Biochemist: The target is the ribonuclease P protein component from Hippea: MVSLKKHYKSLTSKEFKEVYEKGGKVVTPFFVLFTLKDKENLKVGVVASKKIGKAVKRNRAKRRLREIVRLSQPFLPNNIWIVLIARKAVLEADFQRMQNLFLNKLKNEPNK

The starting nanobody, numbered sequentially along its chain: EVQLVESGGGLVQAGGSLRLSCVASGIDLSDSVVAWYRQPPGNERDWVATIINERTLYADSVKGRFTVSRDNAKNTLYLQMNSLEPEDTATYYCWDITSNIWGQGTLVTVSS

In silico complex, binder last:
Amino acid sequence: MVSLKKHYKSLTSKEFKEVYEKGGKVVTPFFVLFTLKDKENLKVGVVASKKIGKAVKRNRAKRRLREIVRLSQPFLPNNIWIVLIARKAVLEADFQRMQNLFLNKLKNEPNK
Amino acid sequence: EVQLVESGGGLVQAGGSLRLSCVASGIDLSDSVVAWYRQPPGNERDWVATIINERTLYADSVKGRFTVSRDNAKNTLYLQMNSLEPEDTATYYCWDITSNIWGQGTLVTVSS
Repeated sequence: MVSLKKHYKSLTSKEFKEVYEKGGKVVTPFFVLFTLKDKENLKVGVVASKKIGKAVKRNRAKRRLREIVRLSQPFLPNNIWIVLIARKAVLEADFQRMQNLFLNKLKNEPNK
Repeated sequence: EVQLVESGGGLVQAGGSLRLSCVASGIDLSDSVVAWYRQPPGNERDWVATIINERTLYADSVKGRFTVSRDNAKNTLYLQMNSLEPEDTATYYCWDITSNIWGQGTLVTVSS
């Protein structure tokens, strides 16, 4: 059985800034996706603000976003940095629908 | 019904200061992920700063000179701009990332 372990590193604060500054951005019902192409590796940051709810809900939102990325890794390029900002709908949305949308938008992400 | 309205722009001498306001109506900015962007004349819209919960990230070009704050009671986001330079000349926009609502912009002109 192939393990679907995490194969990406988390973005640092400095790298978050670079993604915000230079990355393309796409809004979906579940999350906002920033993507910076032509990097050396795959790095990911997930964000859930207090708008999502209290800590339990924020942690759930972040876990769901991280799981989308983890299960999508076989289909992701290894040379991009990604930021996902949770929207409230991420808490209860159909997981497969969110993952399909994530992959679709990432494939079609325009440059900045 | 739902809108963000920026104000406080104008003409200012280099080295001067301005405070921009972004007032929300129809939505609550409290705890949202909110950003300031700017569009210099003839150029693309550039990231300035993002506020997430109690944390703010700034573009390197404005770090140390600009400060973002939020007044939840007034449903208002602020951008304090100090030590202004002619290169800061732009239309400044606020963006509530969580709800995907942009303001109409306020023009800042910095003369030498």

Structural biologist: Every structure and outcome here is a computed prediction, with no experiment to confirm it.

Biochemist: Is the p.Leu57Gln candidate worth pursuing for binding?

Structural biologist: No, it is predicted to bind worse than the starting design. Leu57, in the binder's CDR2, rests against the target's Tyr20. With glutamine, no reliable binding pose emerges, but a polar amide is probably a poorer partner for that aromatic ring.

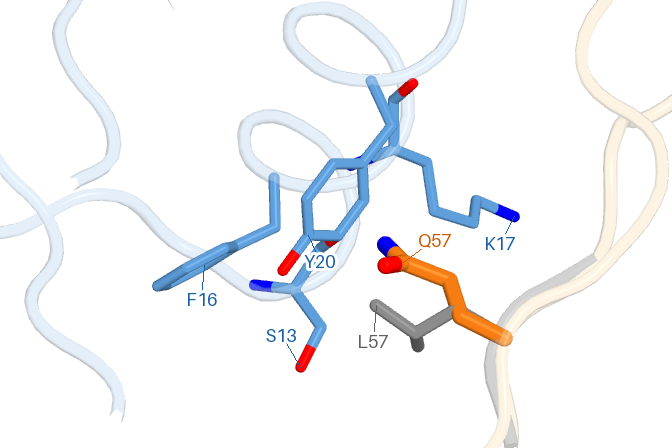
The p.Leu57Gln candidate is overlaid on the earlier pose near target Ser13, Phe16, Lys17 and Tyr20, with the old side chain gray, the new one orange and target residues blue. Throughout, dashed lines are the polar contacts of just the one model drawn; some don't hold up in repeat predictions, and the text doesn't count them.

Biochemist: Does p.Leu57Tyr lose affinity for the target?

Structural biologist: Yes, predicted affinity drops. Tyrosine could in principle stack with the target's Tyr20, but the pose becomes uncertain. Both replacements together suggest that this spot prefers a compact aliphatic side chain, so leucine stays.

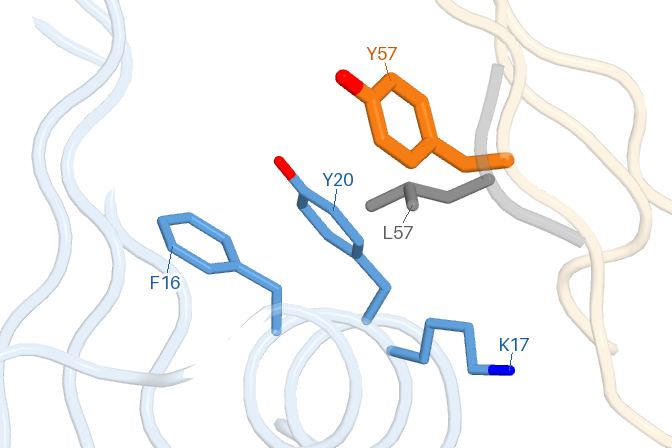
The p.Leu57Tyr candidate is overlaid on the earlier pose beside target Phe16, Lys17 and Tyr20.

Biochemist: Can p.Asn53Leu out-bind the working design, which is still the starting sequence?

Structural biologist: No, it is predicted to fall short. Asn53 in CDR2 lies against the target's Ser49 and Lys50 and hydrogen-bonds to the Lys50 backbone. Leucine is similar in size but cannot make that bond, which may be why it yields no dependable pose.

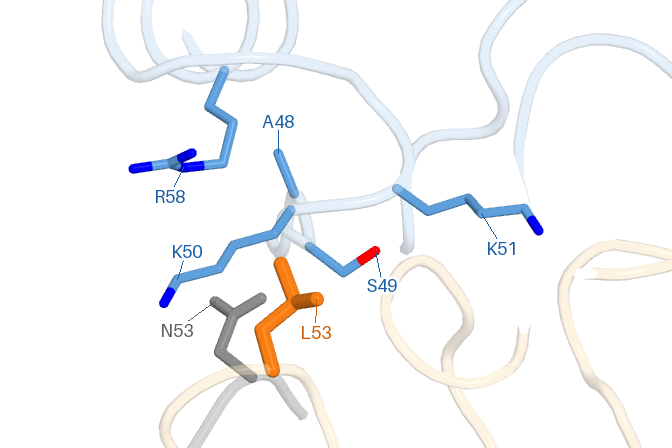
The p.Asn53Leu candidate is overlaid on the earlier pose near target Ser49, Lys50 and Lys51.

Biochemist: Imagine the working design with only p.Ile52His. How would its affinity compare?

Structural biologist: Its predicted affinity is lower. The binder's Ile52, also in CDR2, makes a hydrophobic contact with Val47 on a target strand. The histidine version cannot be placed with confidence, and I suspect a polar ring suits that surface poorly.

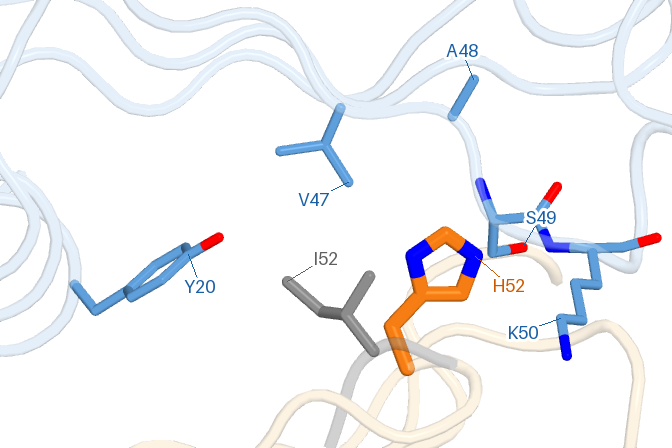
The p.Ile52His candidate is overlaid on the earlier pose near target Tyr20, Val47 and Ser49.

Biochemist: Is p.Asn53Ser worth pursuing?

Structural biologist: No, its modelled binding is weaker, and its pose is unresolved. Serine can form hydrogen bonds, but may be too short to reach the target's Lys50 backbone as asparagine does. Polarity alone seems insufficient.

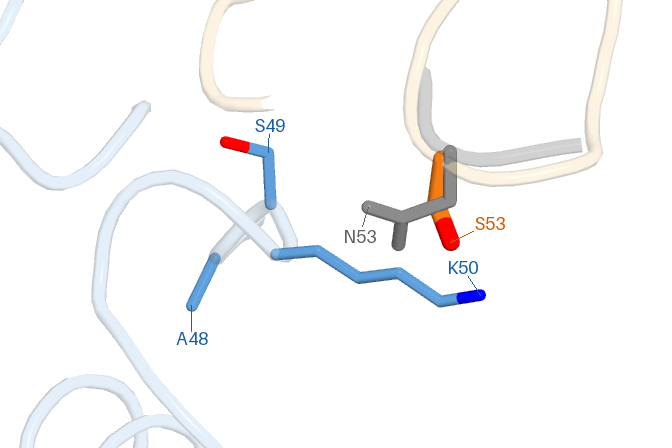
The p.Asn53Ser candidate is overlaid on the earlier pose beside target Ala48, Ser49 and Lys50.

Biochemist: Does p.Glu54Trp cost any affinity?

Structural biologist: Yes, it is expected to. Glu54 in CDR2 forms a salt bridge with the target's Lys50. Tryptophan removes the charge and adds bulk, and either could explain the lack of a trustworthy pose.

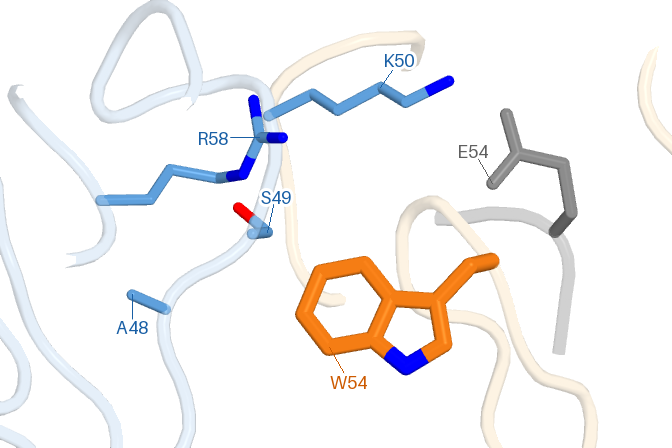
The p.Glu54Trp candidate is overlaid on the earlier pose near target Ser49, Lys50 and Arg58.

Biochemist: Can p.Asp31Asn beat the working design?

Structural biologist: No, the prediction puts it behind, with no settled pose. Asp31 in CDR1 nestles against the target's Lys50 and Lys51, while its backbone hydrogen-bonds to Ser49 and the Lys51 backbone. Asparagine keeps the shape and could keep those bonds, so I infer that negative charge matters beside the lysines.

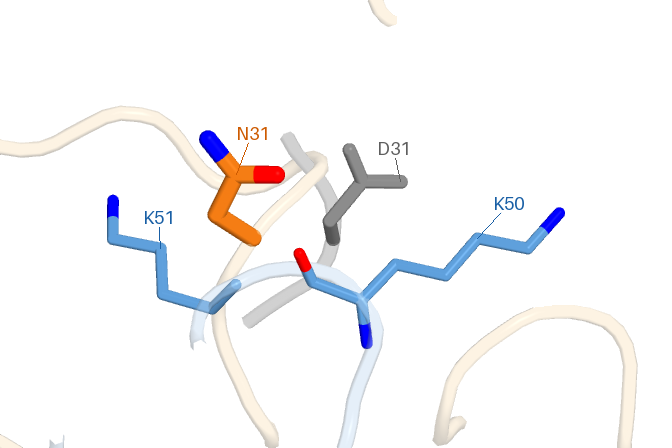
The p.Asp31Asn candidate is overlaid on the earlier pose beside target Lys50 and Lys51.

Biochemist: Suppose the only difference is p.Asn53Lys. How does affinity compare?

Structural biologist: It is computed to be lower, and the pose is unclear. Lysine would bring a long, positive side chain next to the target's Lys50. Since leucine and serine also fare worse, the likely common cause is losing asparagine's particular fit to that backbone.

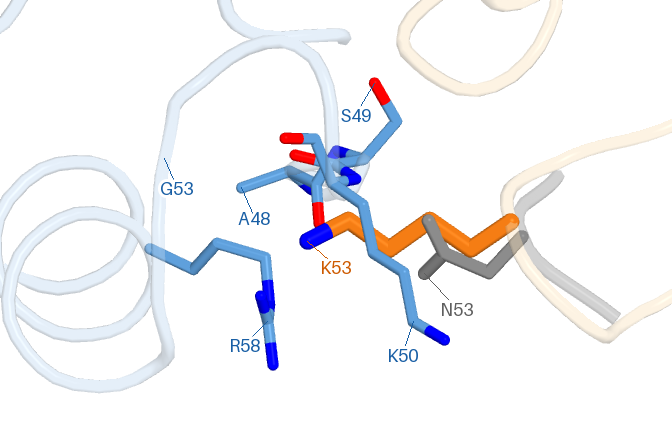
The p.Asn53Lys candidate is overlaid on the earlier pose near target Ser49, Lys50 and Arg58.

Biochemist: Is p.Thr98Ser worth taking further?

Structural biologist: No, it is predicted to bind less well. Thr98 in CDR3 leans on the target's Lys51, and its backbone hydrogen-bonds to Arg87. Serine lacks only a methyl group, yet gives no convincing pose. That methyl may supply packing or steady the loop.

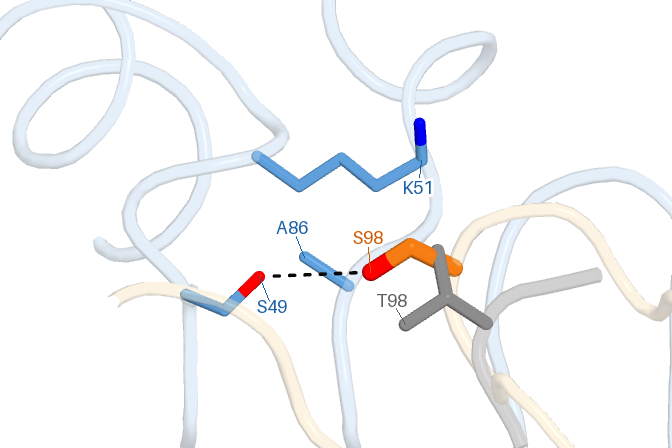
The p.Thr98Ser substitution is shown with target Ser49, Lys51 and Ala86.

Biochemist: Does p.Arg55Asp lose affinity?

Structural biologist: No, it makes a large predicted gain and becomes the working design. Arg55 in CDR2 hydrogen-bonds to the target's Ser13, whereas aspartate has no consistent target contact. The binder's Asp60 also ends up near the like-charged target Glu21, so the contacts do not explain the gain. Swapping positive for negative may simply suit a target rich in lysine and arginine.

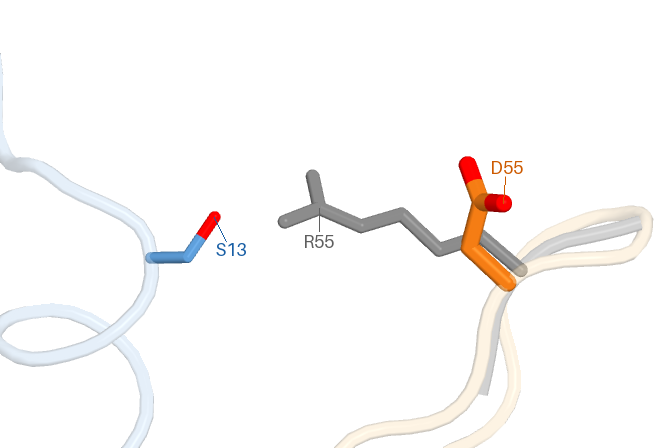
The p.Arg55Asp substitution is shown with target Ser13.

Biochemist: Can p.Asp31Leu out-bind this new working design?

Structural biologist: No, it falls far short in the prediction and has no credible pose. Leucine puts a hydrophobic group where aspartate sits against the target's Lys50 and Lys51. As with asparagine, the charge is gone, which again suggests that an acid belongs here.

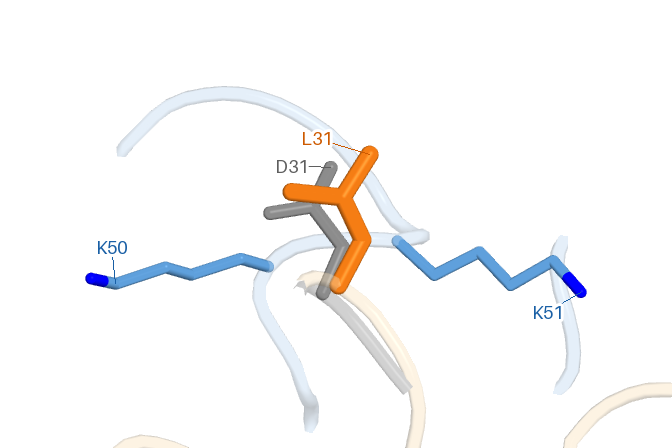
The p.Asp31Leu substitution is shown with target Lys50 and Lys51.

Biochemist: Picture the working design with just p.Thr50Glu added. Where does its affinity stand?

Structural biologist: Much lower, by prediction. Thr50 in CDR2 only grazes the target's Tyr20, and glutamate leaves the pose undetermined. A longer, charged side chain may be hard to accommodate beside that ring. Adding negative charge evidently does not help everywhere.

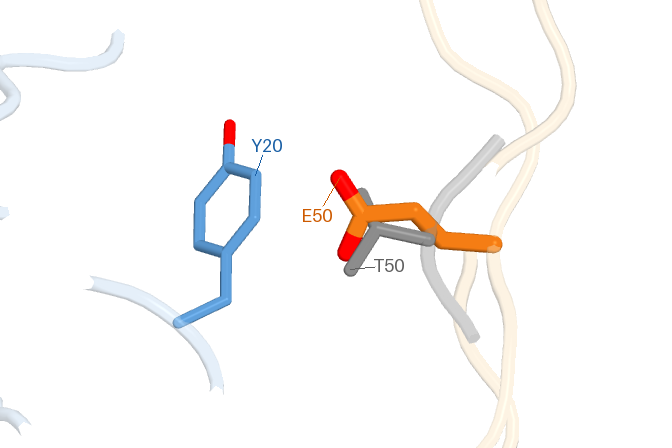
The p.Thr50Glu candidate is overlaid on the earlier pose beside target Tyr20.

Biochemist: Is p.Ala59Leu worth pursuing?

Structural biologist: Yes, it is predicted to bind far better, and it joins p.Arg55Asp in the working design. Ala59 in CDR2 scarcely reaches Glu21 on a target helix, while leucine packs against it, plausibly along the side chain's nonpolar stem. The binder's Asp60 is also no longer close to Glu21, which may ease repulsion. A hydrogen bond from binder Ser32 to target Lys51 disappears, but is apparently affordable.

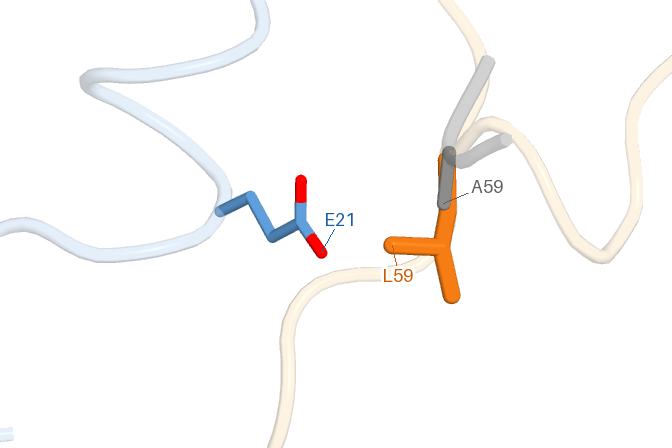
The p.Ala59Leu substitution is shown with target Glu21.

Biochemist: Does p.Val33Met give up affinity?

Structural biologist: Yes, modelled affinity falls. Val33 in CDR1 contacts Ile85 on a target strand. Methionine keeps that contact and reaches the target's Tyr20, and the binder's Ser32 regains its bond to Lys51. However, Trp95 in CDR3 loses its packing on the target's Val32. The longer side chain may disturb a close fit that is worth more than the added contacts.

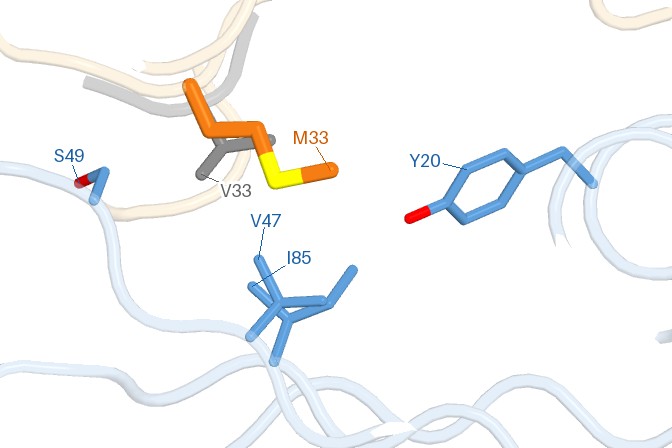
The p.Val33Met substitution is shown with target Tyr20, Val47, Ser49 and Ile85.

Biochemist: Can p.Val33Phe outdo the working design?

Structural biologist: No, it is predicted to trail by a wide margin, with no reliable pose. A rigid ring is probably even harder than methionine to fit against the target's Ile85. Both results point to limited room, so valine stays.

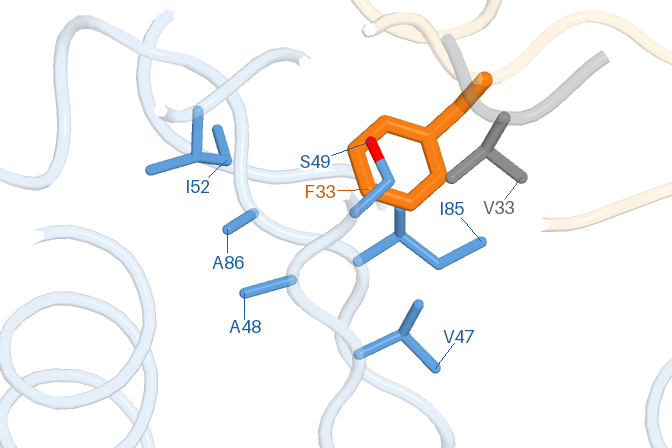
The p.Val33Phe candidate is overlaid on the earlier pose near target Val47, Ser49 and Ile85.

Biochemist: Imagine changing the working design only by p.Ile52Val. How would affinity compare?

Structural biologist: Predicted affinity is higher, and the substitution is kept. Valine preserves isoleucine's contact with the target's Val47 and adds one with Ser49. Nearby, the binder's Thr50 packs against target Tyr20, Asn53 against Ser49, and Leu57 against Phe16. Removing one carbon seems to let CDR2 settle closer, consistent with the poorer result for the larger, polar histidine.

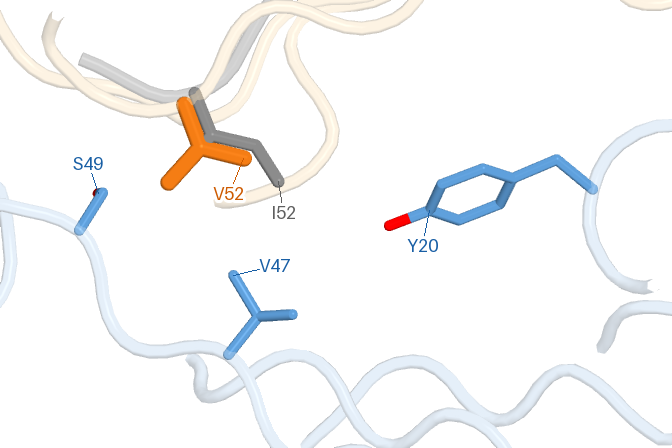
The p.Ile52Val substitution is shown with target Tyr20, Val47 and Ser49.

Biochemist: Which design comes out best overall?

Structural biologist: The one carrying p.Ile52Val/p.Arg55Asp/p.Ala59Leu, which has a confidently modelled interface and is predicted to bind far better than the start: EVQLVESGGGLVQAGGSLRLSCVASGIDLSDSVVAWYRQPPGNERDWVATIVNEDTLYLDSVKGRFTVSRDNAKNTLYLQMNSLEPEDTATYYCWDITSNIWGQGTLVTVSS

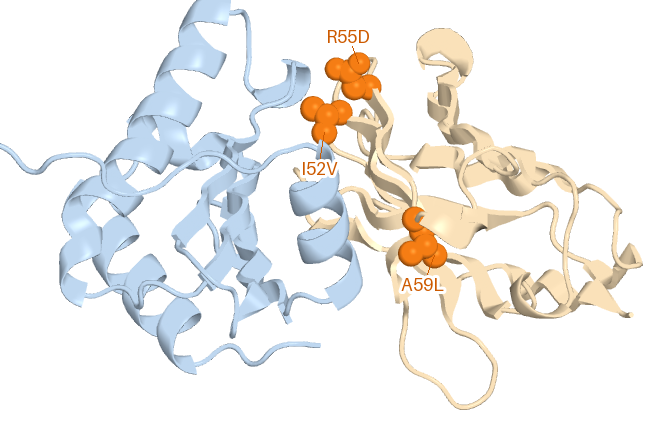
The final complex is shown with the target pale blue, the binder pale orange and the side chains that differ from the start as orange spheres.

Biochemist: What does this target want from a binder?

Structural biologist: The predictions favor close hydrophobic packing with well-placed polar groups around it. Small branched side chains suit binder positions 33 and 52, facing the target's Ile85 and Val47. Leucine suits positions 57 and 59, against the helix bearing Phe16, Lys17, Tyr20 and Glu21. Along the target's Ser49 to Lys51 stretch, the preferred binder residues are Asp31 and Glu54 for charge, Asn53 for its bond to the backbone, and Thr98 for packing. Position 55 does better with aspartate than arginine, even without a steady contact.

Other modelled contacts are untested by substitution. The binder's Trp95 and Ile97 cover target strands around Val32, its Trp47 lies on the helix, and its Asp46 and Asp60 form salt bridges with the target's Lys112 and Lys17.

The predictions argue against extra bulk at binder positions 33 and 52, polar or aromatic replacements at 57, glutamate at 50, and losing the acids at 31 and 54, the asparagine at 53 or the methyl at 98.